The surface that the binder covers belongs to peroxisomal trans-2-enoyl-CoA reductase from Metazoa. It combines greasy patches on helices and strands, an exposed strand edge with free backbone groups, and a rim of polar and charged residues. The binder is a 72-residue minibinder.

Target sequence: MVQNLVSETLKKYGRIDFLVNNGGGQFLSSASDISSKGWDAVVETNLKGPFLLSKEVYNQWMKDHGGSIVNILMDFERGVPMMAHSGAARSGLDNLTKSLAIEWASDGIRVNAVAPGHSIYSETAAKNYPIDVFNIVKDNIPAKRLGLPEEVSSAVCFLLSPGSSFISGETLHVDAGGRLYTPLMVQIPDHEKLPPFENGNIVKSKF
Starting binder sequence: SFAELLLPLMLLFASLLDDFFSDDDDDDDDGWFNAIIAYRRNDDDDDDVEELNIVVKFQNGKIEEYKLKVKN

Co-folded model of the target and the binder:
């Protein structure tokens, strides 16, 4: 199954230069209610799947030719309540990223990760979920705005590109620093002098 | 050049990731994907053409293929 995907790609295009792992699945559940099968399903898709596909791409091609692999994670560092299975699997994939980066370095392979925060806006999600979810997340991060899928894909493309040729084993968090902030004693005010990072021509003119 | 392929690649992945971040409750699973990418430079003729061939496999088993090209 994974073997055929890789071999058919090689038959058709003759090479593999990059791999992006974003396979997975998850569901909300208290930890005490996660069944053994529900646990296995999330670990299978979120951790074992990326490993097996990376190994197959390595064995069939990259071990002899080099390449760049990017694993897409989530915000896992401080725990993921109501998704303990996903948090565990993503934390495991974070460590796997480092292990493979070290082990495969001598074959000219870089392995990195992108960890989007819980603060990424989706046009599709906005149609399906209450707007209050996005406002709650926005108010709780220092940037006071949500990120965009383009801001995540930019990080992915950078890590695939030659511009990151000396970056391997790294996890790039795309969360505007949100994971670092705990609003206990200090509240971060909204913008006074300049717009948020993405607002208008300031953000666009710099890229 | 390869750098010129980065913008269309970024836009493609942004589109795919928009579905991923939706975390919809439908059973399609088309937000989760893996992408295998081949970069090729065709310089057999007078003009250099660089391309990315992208094979995307979604969690539901659907496979889509994309080709991004620039002429140097």
């Amino acid at each position: 199954m994974v073997q055929n995907l890789v071999s058919e790609t090689l038959k058709k295009y003759g090479r593999i230069d990059f791999l992006v792992n974003n396979g997975g699945g998850q569901f909300l559940s208290s930890a005490s209610d996660i069944s053994s099968k529900g646990w296995d399903a999330v670990v299978e898709t979120n951790l074992k799947g990326p490993f097996l596909l990376s190994k197959e791409v390595y064995n069939q091609w990259m071990k002899d030719h080099g390449g760049s692999i990017v694993n897409i994670l989530m915000d896992f560092e401080r725990g993921v309540p109501m998704m303990a299975h996903s948090g565990a699997a993503r934390s495991g994939l974070d460590n796997l990223t480092k292990s493979l980066a070290i082990e495969w370095a001598s074959d000219g392979i870089r392995v990195n990760a992108v960890a989007p925060g819980h603060s990424i806006y989706s046009e599709t999600a906005a149609k399906n979920y209450p707007i209050d979810v996005f406002n709650i997340v926005k108010d709780n991060i220092p940037a006071k705005r949500l990120g965009l899928p383009e801001e995540v894909s930019s990080a992915v493309c950078f890590l695939l590109s030659p511009g990151s040729s000396f970056i391997s084993g790294e996890t790039l968090h795309v969360d505007a620093g949100g994971r670092l902030y705990t609003p206990l004693m200090v509240q971060i005010p909204d913008h006074e002098k300049l717009p948020p990072f993405e607002n208008g021509n300031i953000v666009k003119s710099k890229f | 050049s390869f750098a010129e392929l980065l913008l269309p690649l970024m836009l493609l992945f942004a589109s795919l990731l928009d579905d991923f971040f939706s975390d919809d409750d439908d059973d399609d699973d088309d937000g989760w994907f893996n992408a295998i990418i081949a970069y090729r430079r065709n310089d057999d003729d007078d003009d250099d053409v660089e391309e990315l061939n992208i094979v995307v496999k979604f969690q539901n088993g659907k496979i889509e293929e994309y080709k991004l090209k620039v002429k140097n």

Binder helix 1 lies over target V20, P149, V152, V156 and C157, with L6, L9, F13, L17 and F21 among its contact residues. Binder strand 1, residues 33 to 39, runs along the target strand edge from R15 to G23. Binder E65, on strand 3, reaches target K12 and Y13.

Every effect described here is computed, structures and outcomes alike: a structure prediction model judges the interface, and no experiment has checked it. Each round makes two substitutions in the best design so far and compares the result with that design.

Round 1: positions 23 and 38

The substitutions are D to G at position 23 and A to S at position 38. D23, in a loop, only grazes target Q26 and Y129. A38, on strand 1, rests against target R15. What do a bare loop residue and a small hydroxyl do here?

Prediction: The pair is favored by the calculation and becomes the best design so far. S38 keeps its contact with target R15 and adds a side-chain hydrogen bond to that residue's backbone, a likely reason for the gain. G23 makes no lasting contact, so its share is unclear.

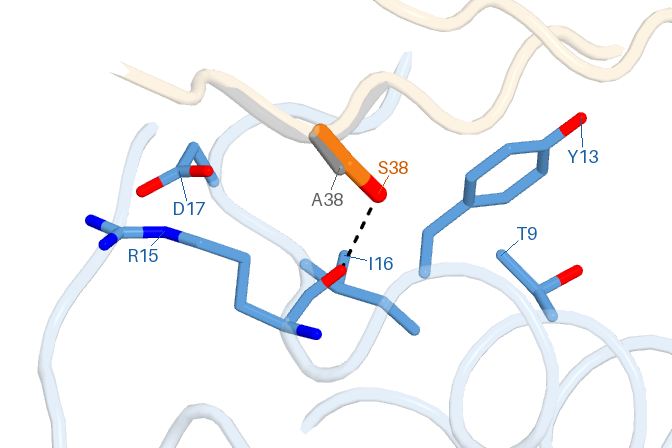
A to S at position 38, with the old side chain in gray, the new one in orange and target residues, including R15 and Y13, in blue. Here and below, any dashes link polar atoms that lie close in one sampled model; the text counts only contacts that most of the models share.

Round 2: positions 20 and 38

Now F becomes D at position 20 and S becomes V at position 38. F20, near the end of helix 1, touches target N22; S38 holds the backbone of target R15. Can a charge and a greasy branch take over?

Prediction: The calculation disfavors this pair, and the best design so far stays. D20 forms a salt bridge with target K127, while V38 touches target Y13 and R15. Valine's side chain cannot hydrogen-bond, which may explain part of the loss.

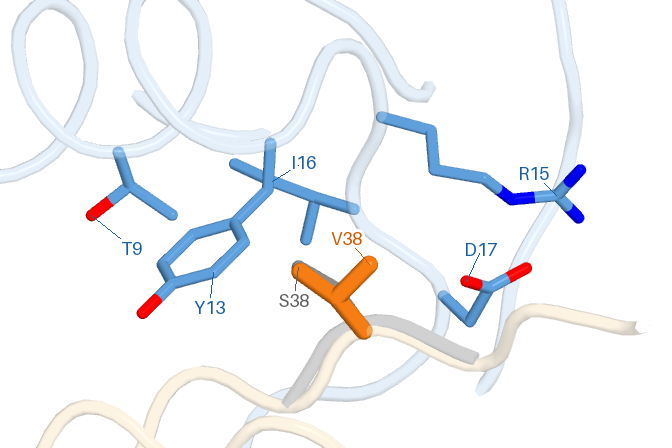
S to V at position 38, beside target Y13 and R15.

Round 3: positions 2 and 20

Here F becomes L at position 2 and S at position 20. F2, at the start of helix 1, touches target F18, S161 and P162, and F20 touches target N22. Does either site need its aromatic ring?

Prediction: Neither favored nor disfavored, the pair leaves the best design so far in place. L2 keeps target F18 and P162 but loses S161, and S20 hydrogen-bonds with target N22. Leucine is still greasy, which probably suits F18 and P162.

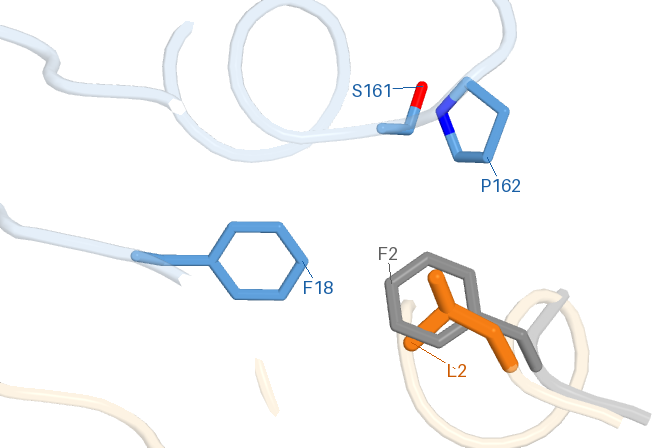
F to L at position 2, near target F18, S161 and P162.

Round 4: positions 13 and 34

F becomes E at position 13, and N becomes T at position 34. F13, in mid-helix, sits against target V20 and V156. N34, on strand 1, uses its side chain to hydrogen-bond the backbone of target N22 and G23, and also touches L53. What happens when both change?

Prediction: This pair is strongly disfavored by the calculation and is not carried forward. The binder's pose shifts. E13 now meets target S153 instead of the two valines, and T34 keeps only L53. A charge is a poor match for a greasy patch, a probable factor, though the two effects cannot be separated.

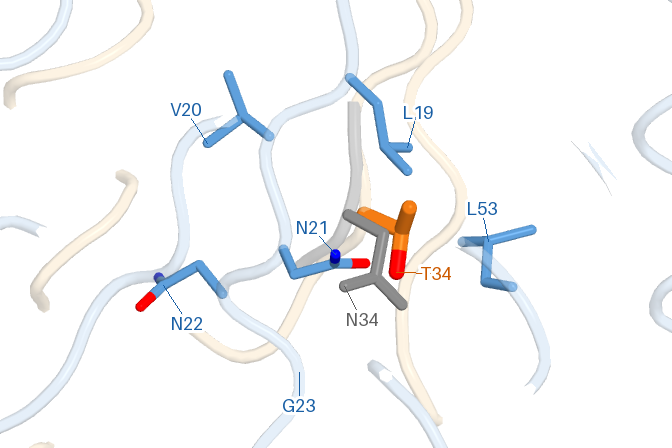
N to T at position 34, near target N22, G23 and L53.

Round 5: positions 10 and 36

M becomes R at position 10, and I becomes L at position 36. M10, on helix 1, touches target E150, S153 and S154, and its backbone hydrogen-bonds to S153. I36, on strand 1, touches target L5 and I16. How much do these exchanges matter?

Prediction: Hardly at all; the calculation sees about the same quality, and the best design so far stays. R10 keeps the backbone bond and both serines, adding a hydrogen bond to S154. L36 reaches target L5, T9, I16 and L19. Isoleucine and leucine are similar in size and greasiness, which likely explains the tolerance at 36.

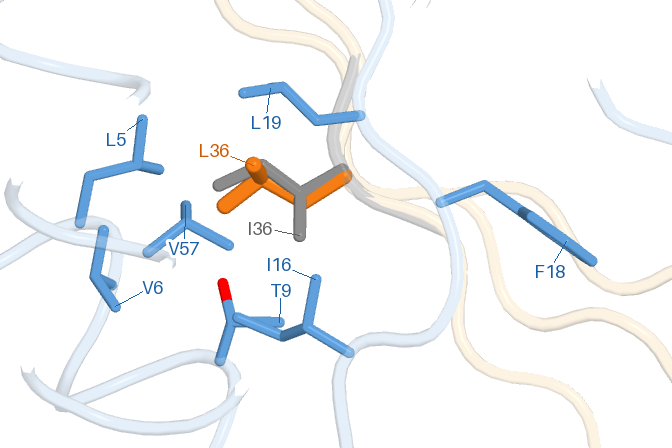
I to L at position 36, among target L5, T9, I16 and L19.

Round 6: positions 19 and 22

D becomes K at position 19, and S becomes G at position 22. Both lie near the end of helix 1, where D19 just reaches target T124 and S22 rests on it. Would a reversed charge and a missing side chain help or hurt?

Prediction: The calculation favors the pair, which is now the best design so far. G22 makes a backbone hydrogen bond to target N128, perhaps because glycine has no side chain in the way. K19 has no more contact than D19 had, so the contacts do not show whether it contributes.

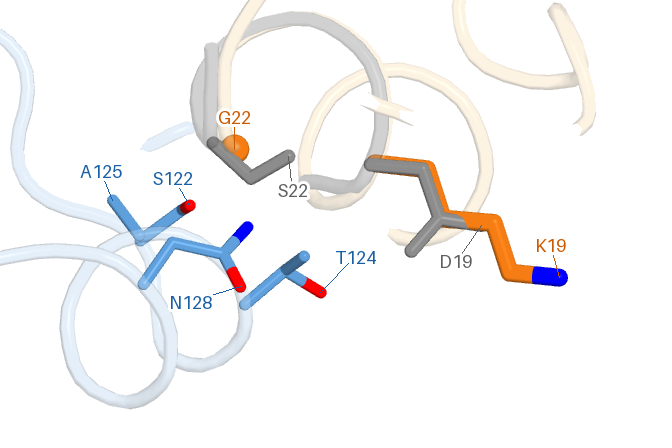
S to G at position 22 and D to K at position 19, near target T124 and N128.

Round 7: positions 10 and 11

M becomes R at position 10 again, this time with L to V at position 11. M10 touches target E150, S153 and S154; L11, its helix neighbor, has no lasting target contact. Does the new partner alter the picture?

Prediction: No clear preference emerges, so the best design so far is unchanged. R10 keeps target S153 and S154 and the backbone bond to S153, but not the contact with E150. V11 still touches nothing on the target, which fits its small effect.

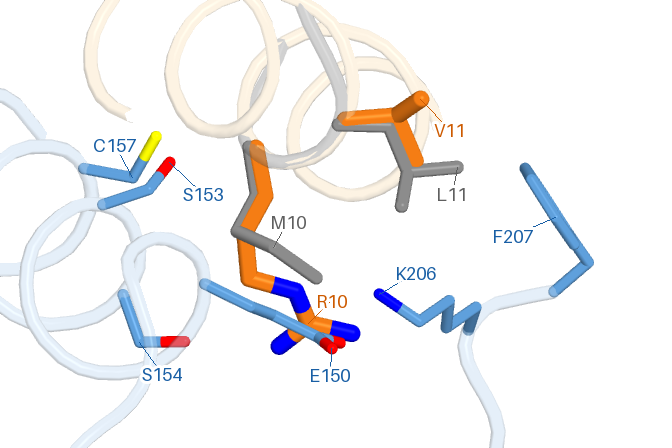
M to R at position 10 and L to V at position 11, near target E150, S153 and S154.

Round 8: positions 9 and 21

L becomes F at position 9, and F becomes R at position 21. On helix 1, L9 touches target C157, while F21 sits among target P116, I120, P149 and V152. Can the helix carry a ring at one site and a charge at the other?

Prediction: Strongly disfavored, the pair is dropped. F9 keeps target C157 and gains L160, but R21 has no lasting contact. Arginine's charge probably suits that greasy pocket badly, although F9 may also play a part.

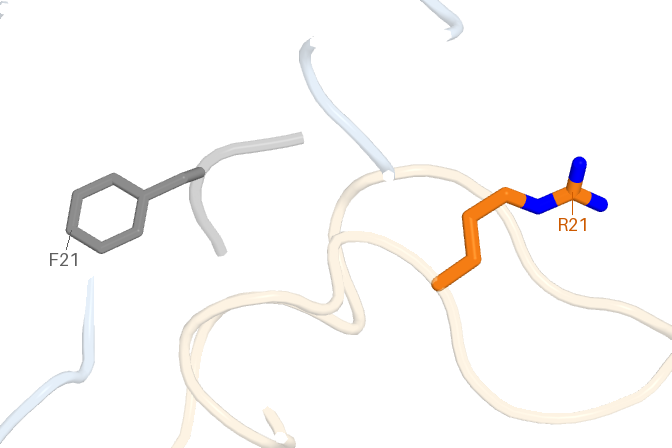
F to R at position 21, with the old binder laid onto the new pose.

Round 9: positions 20 and 65

F becomes Y at position 20, and E becomes G at position 65. F20 touches target N22. E65, on strand 3, forms a salt bridge with target K12 and a hydrogen bond with Y13. What remains after both substitutions?

Prediction: The calculation strongly disfavors the result, and the best design so far stands. The model cannot place this variant reliably, so there are no new contacts to read. Glycine cannot form E65's salt bridge, a plausible contribution to the loss.

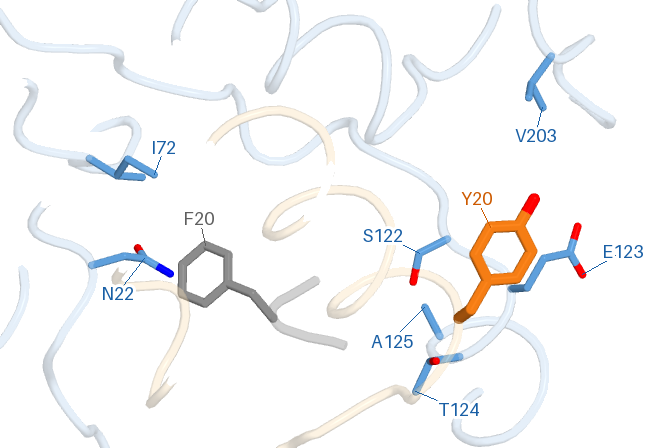
F to Y at position 20, with the variant laid onto the earlier design's pose near target N22.

Round 10: positions 10 and 20

M becomes R at position 10, and F becomes S at position 20. M10 touches target E150, S153 and S154, and F20 touches N22. Can both sites turn polar together?

Prediction: The outcome is level, and the best design so far is kept. R10 holds on to both serines, and S20 exchanges ring contact for a hydrogen bond with target N22. Both sites face polar target residues, which may be why polar side chains are tolerated.

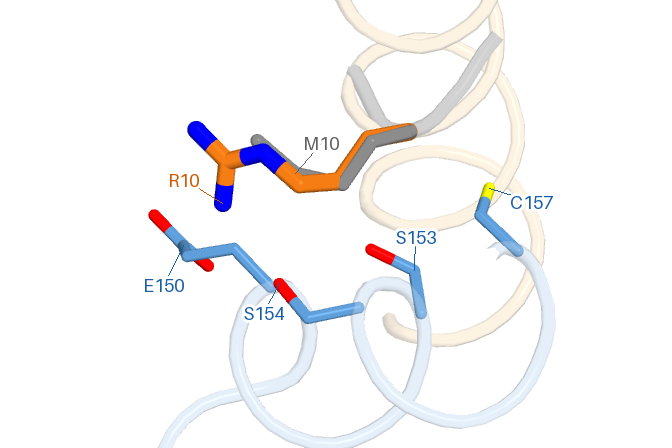
M to R at position 10, near target E150, S153 and S154.

Round 11: positions 34 and 36

N becomes Q at position 34, and I becomes L at position 36. N34's side chain bonds the backbone of target N22 and G23 and touches L53; I36 touches target L5 and I16. Does a longer amide still work?

Prediction: About as well as before, so nothing is carried forward. Q34 hydrogen-bonds with target N21 and the backbone of G49, still touching L53, while F33 loses its backbone pairing with G23. Glutamine has the same amide group as asparagine, so it can probably find substitute partners.

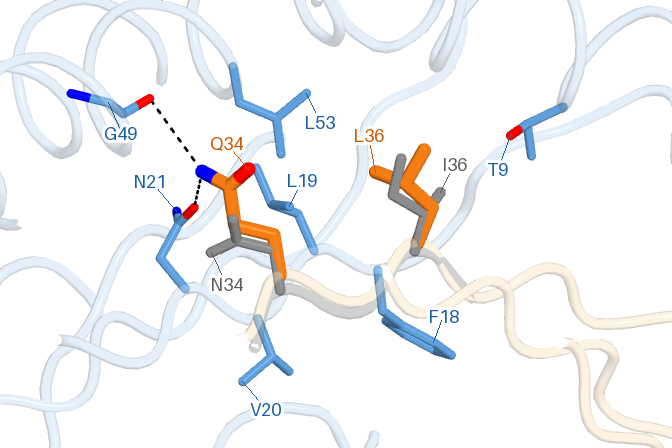
N to Q at position 34 and I to L at position 36, near target N21, G49 and L53.

Round 12: positions 18 and 21

D becomes Y at position 18, and F becomes I at position 21. D18's side chain hydrogen-bonds with target T124 and with the backbone of E123 and T124; its own backbone bonds to S122. F21 fills the space by target P116, I120, P149 and V152. What does this exchange do?

Prediction: It is disfavored by the calculation, and the best design so far remains. Y18 touches target Y121, E123, P149 and E150, and hydrogen-bonds with E150. I21 retains only I120 from its old set and adds S122. Isoleucine is smaller than phenylalanine and likely fills the pocket less well, but Y18 may share the blame.

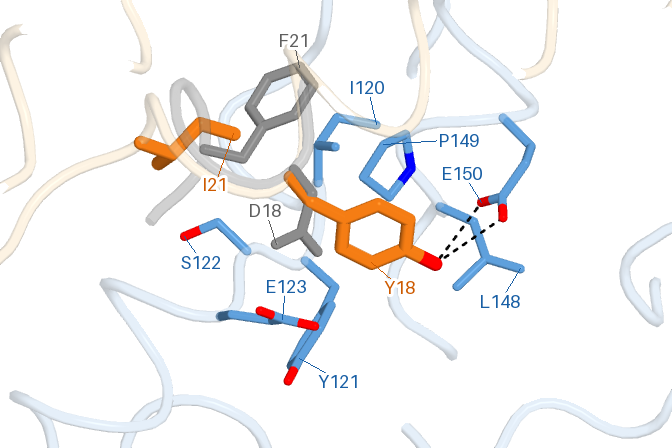
D to Y at position 18 and F to I at position 21, near target I120, E123 and E150.

Round 13: positions 6 and 9

L becomes N at position 6 and Y at position 9. L6 touches target S161 and L9 touches C157, both from helix 1. Will more polar side chains serve?

Prediction: The calculation disfavors them strongly, and the pair is discarded. N6 loses lasting contact, while Y9 still meets target C157. Nearby, F2 loses F18 and F13 loses V156. Asparagine's polarity may suit this greasy helix face poorly, though the pair leaves Y9's role open.

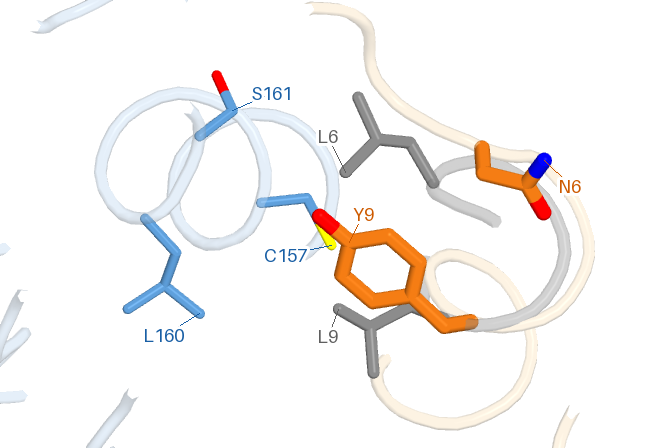
L to N at position 6 and L to Y at position 9, near target C157 and S161.

Round 14: positions 33 and 36

F becomes E at position 33, and I becomes K at position 36. F33, on strand 1, pairs its backbone with target N22 and G23 and touches N22. I36 touches target L5 and I16. Can this strand take two charges?

Prediction: A strongly disfavored result leaves the best design so far in place. No trustworthy placement is available, so contacts cannot explain it. Lysine's charge next to greasy L5 and I16 is one likely problem.

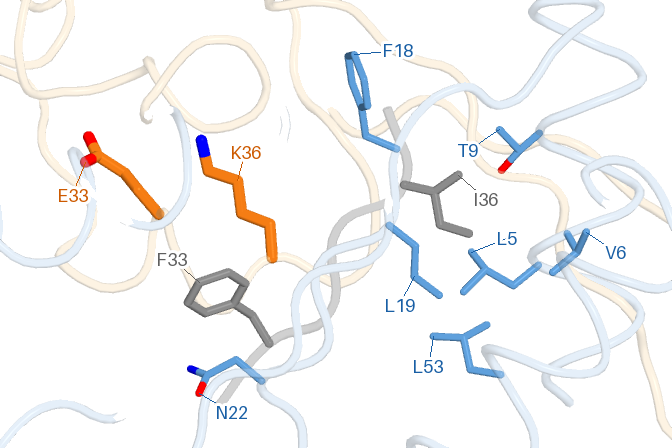
F to E at position 33 and I to K at position 36, with the variant laid onto the earlier design's pose near target L5 and N22.

Round 15: positions 35 and 37

A becomes Y at position 35, and I becomes W at position 37. Both strand residues pair by backbone with the target, A35 with V20 and I37 with D17 and F18; I37 also touches F18. Is there room for large rings?

Prediction: The pair is strongly disfavored by the calculation and goes no further. Y35 touches target N21, G49, P50 and L53, and W37 touches L5, I16, L53 and V57, yet the old backbone pairing at both sites is gone. The added bulk probably disturbs the strand, so more side-chain contact does not compensate.

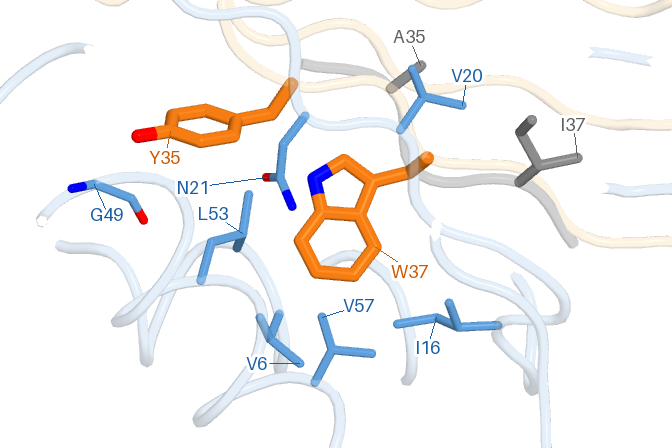
A to Y at position 35 and I to W at position 37, near target V20, G49 and L53.

Round 16: positions 20 and 24

F becomes Y at position 20, and D becomes K at position 24. F20 touches target N22; D24, in the loop after helix 1, only skims target Q26 and Y129. Does either change register?

Prediction: Not noticeably; the calculation neither favors nor disfavors the pair, and the best design so far stays. Y20 keeps target N22, and K24 touches N128. Tyrosine retains the aromatic ring, a likely reason it is tolerated. This also hints that the loss of E65 mattered more than Y20 in round 9.

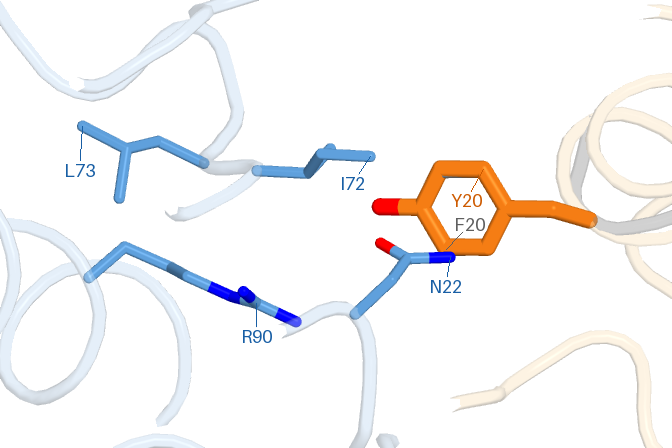
F to Y at position 20, near target N22, I72 and R90.

The overall best is the design from round 6, with K19, G22, G23 and S38. The calculation strongly favors it over the starting design.

Final binder sequence: SFAELLLPLMLLFASLLDKFFGGDDDDDDDGWFNAIISYRRNDDDDDDVEELNIVVKFQNGKIEEYKLKVKN

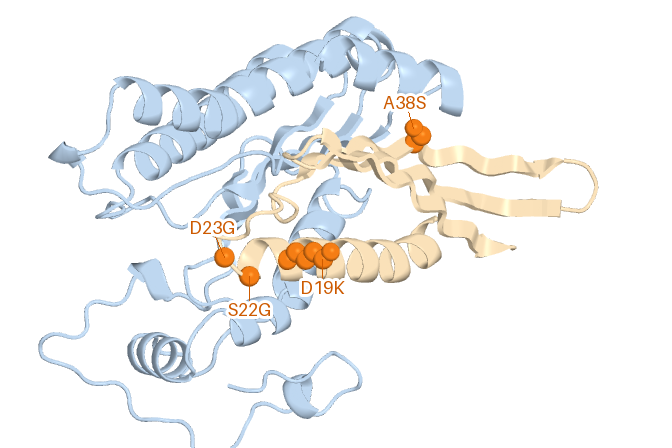
The whole final complex, with the target in pale blue, the binder in pale orange and the side chains that differ from the start as orange spheres.

What this target wants from a binder

The predictions favor a greasy helix face. Positions 6, 9, 13 and 21 meet target S161, C157, V20, V156 and the pocket around I120. Keep a large nonpolar side chain at 21, and avoid charge at 13 and 21. Leucine is the safe choice at 6 and 9, though the paired substitutions do not settle what 9 alone requires. At position 18, aspartate's hydrogen bonds look worth keeping.

The strand at 33 to 37 depends on backbone pairing. Keep 35 small and avoid a bulky ring at 37; at 36, isoleucine and leucine both serve, but lysine appears risky. An amide at 34 suits the target backbone, and serine at 38 does better than alanine or valine in the pairs tested. Glutamate at 65 matches target K12, and glycine at 22 goes with a new backbone bond to N128.

Other sites are forgiving: leucine at 2, arginine at 10, and serine or tyrosine at 20 all appear in level results. Because substitutions came in pairs, treat each single-site lesson as a lead to test.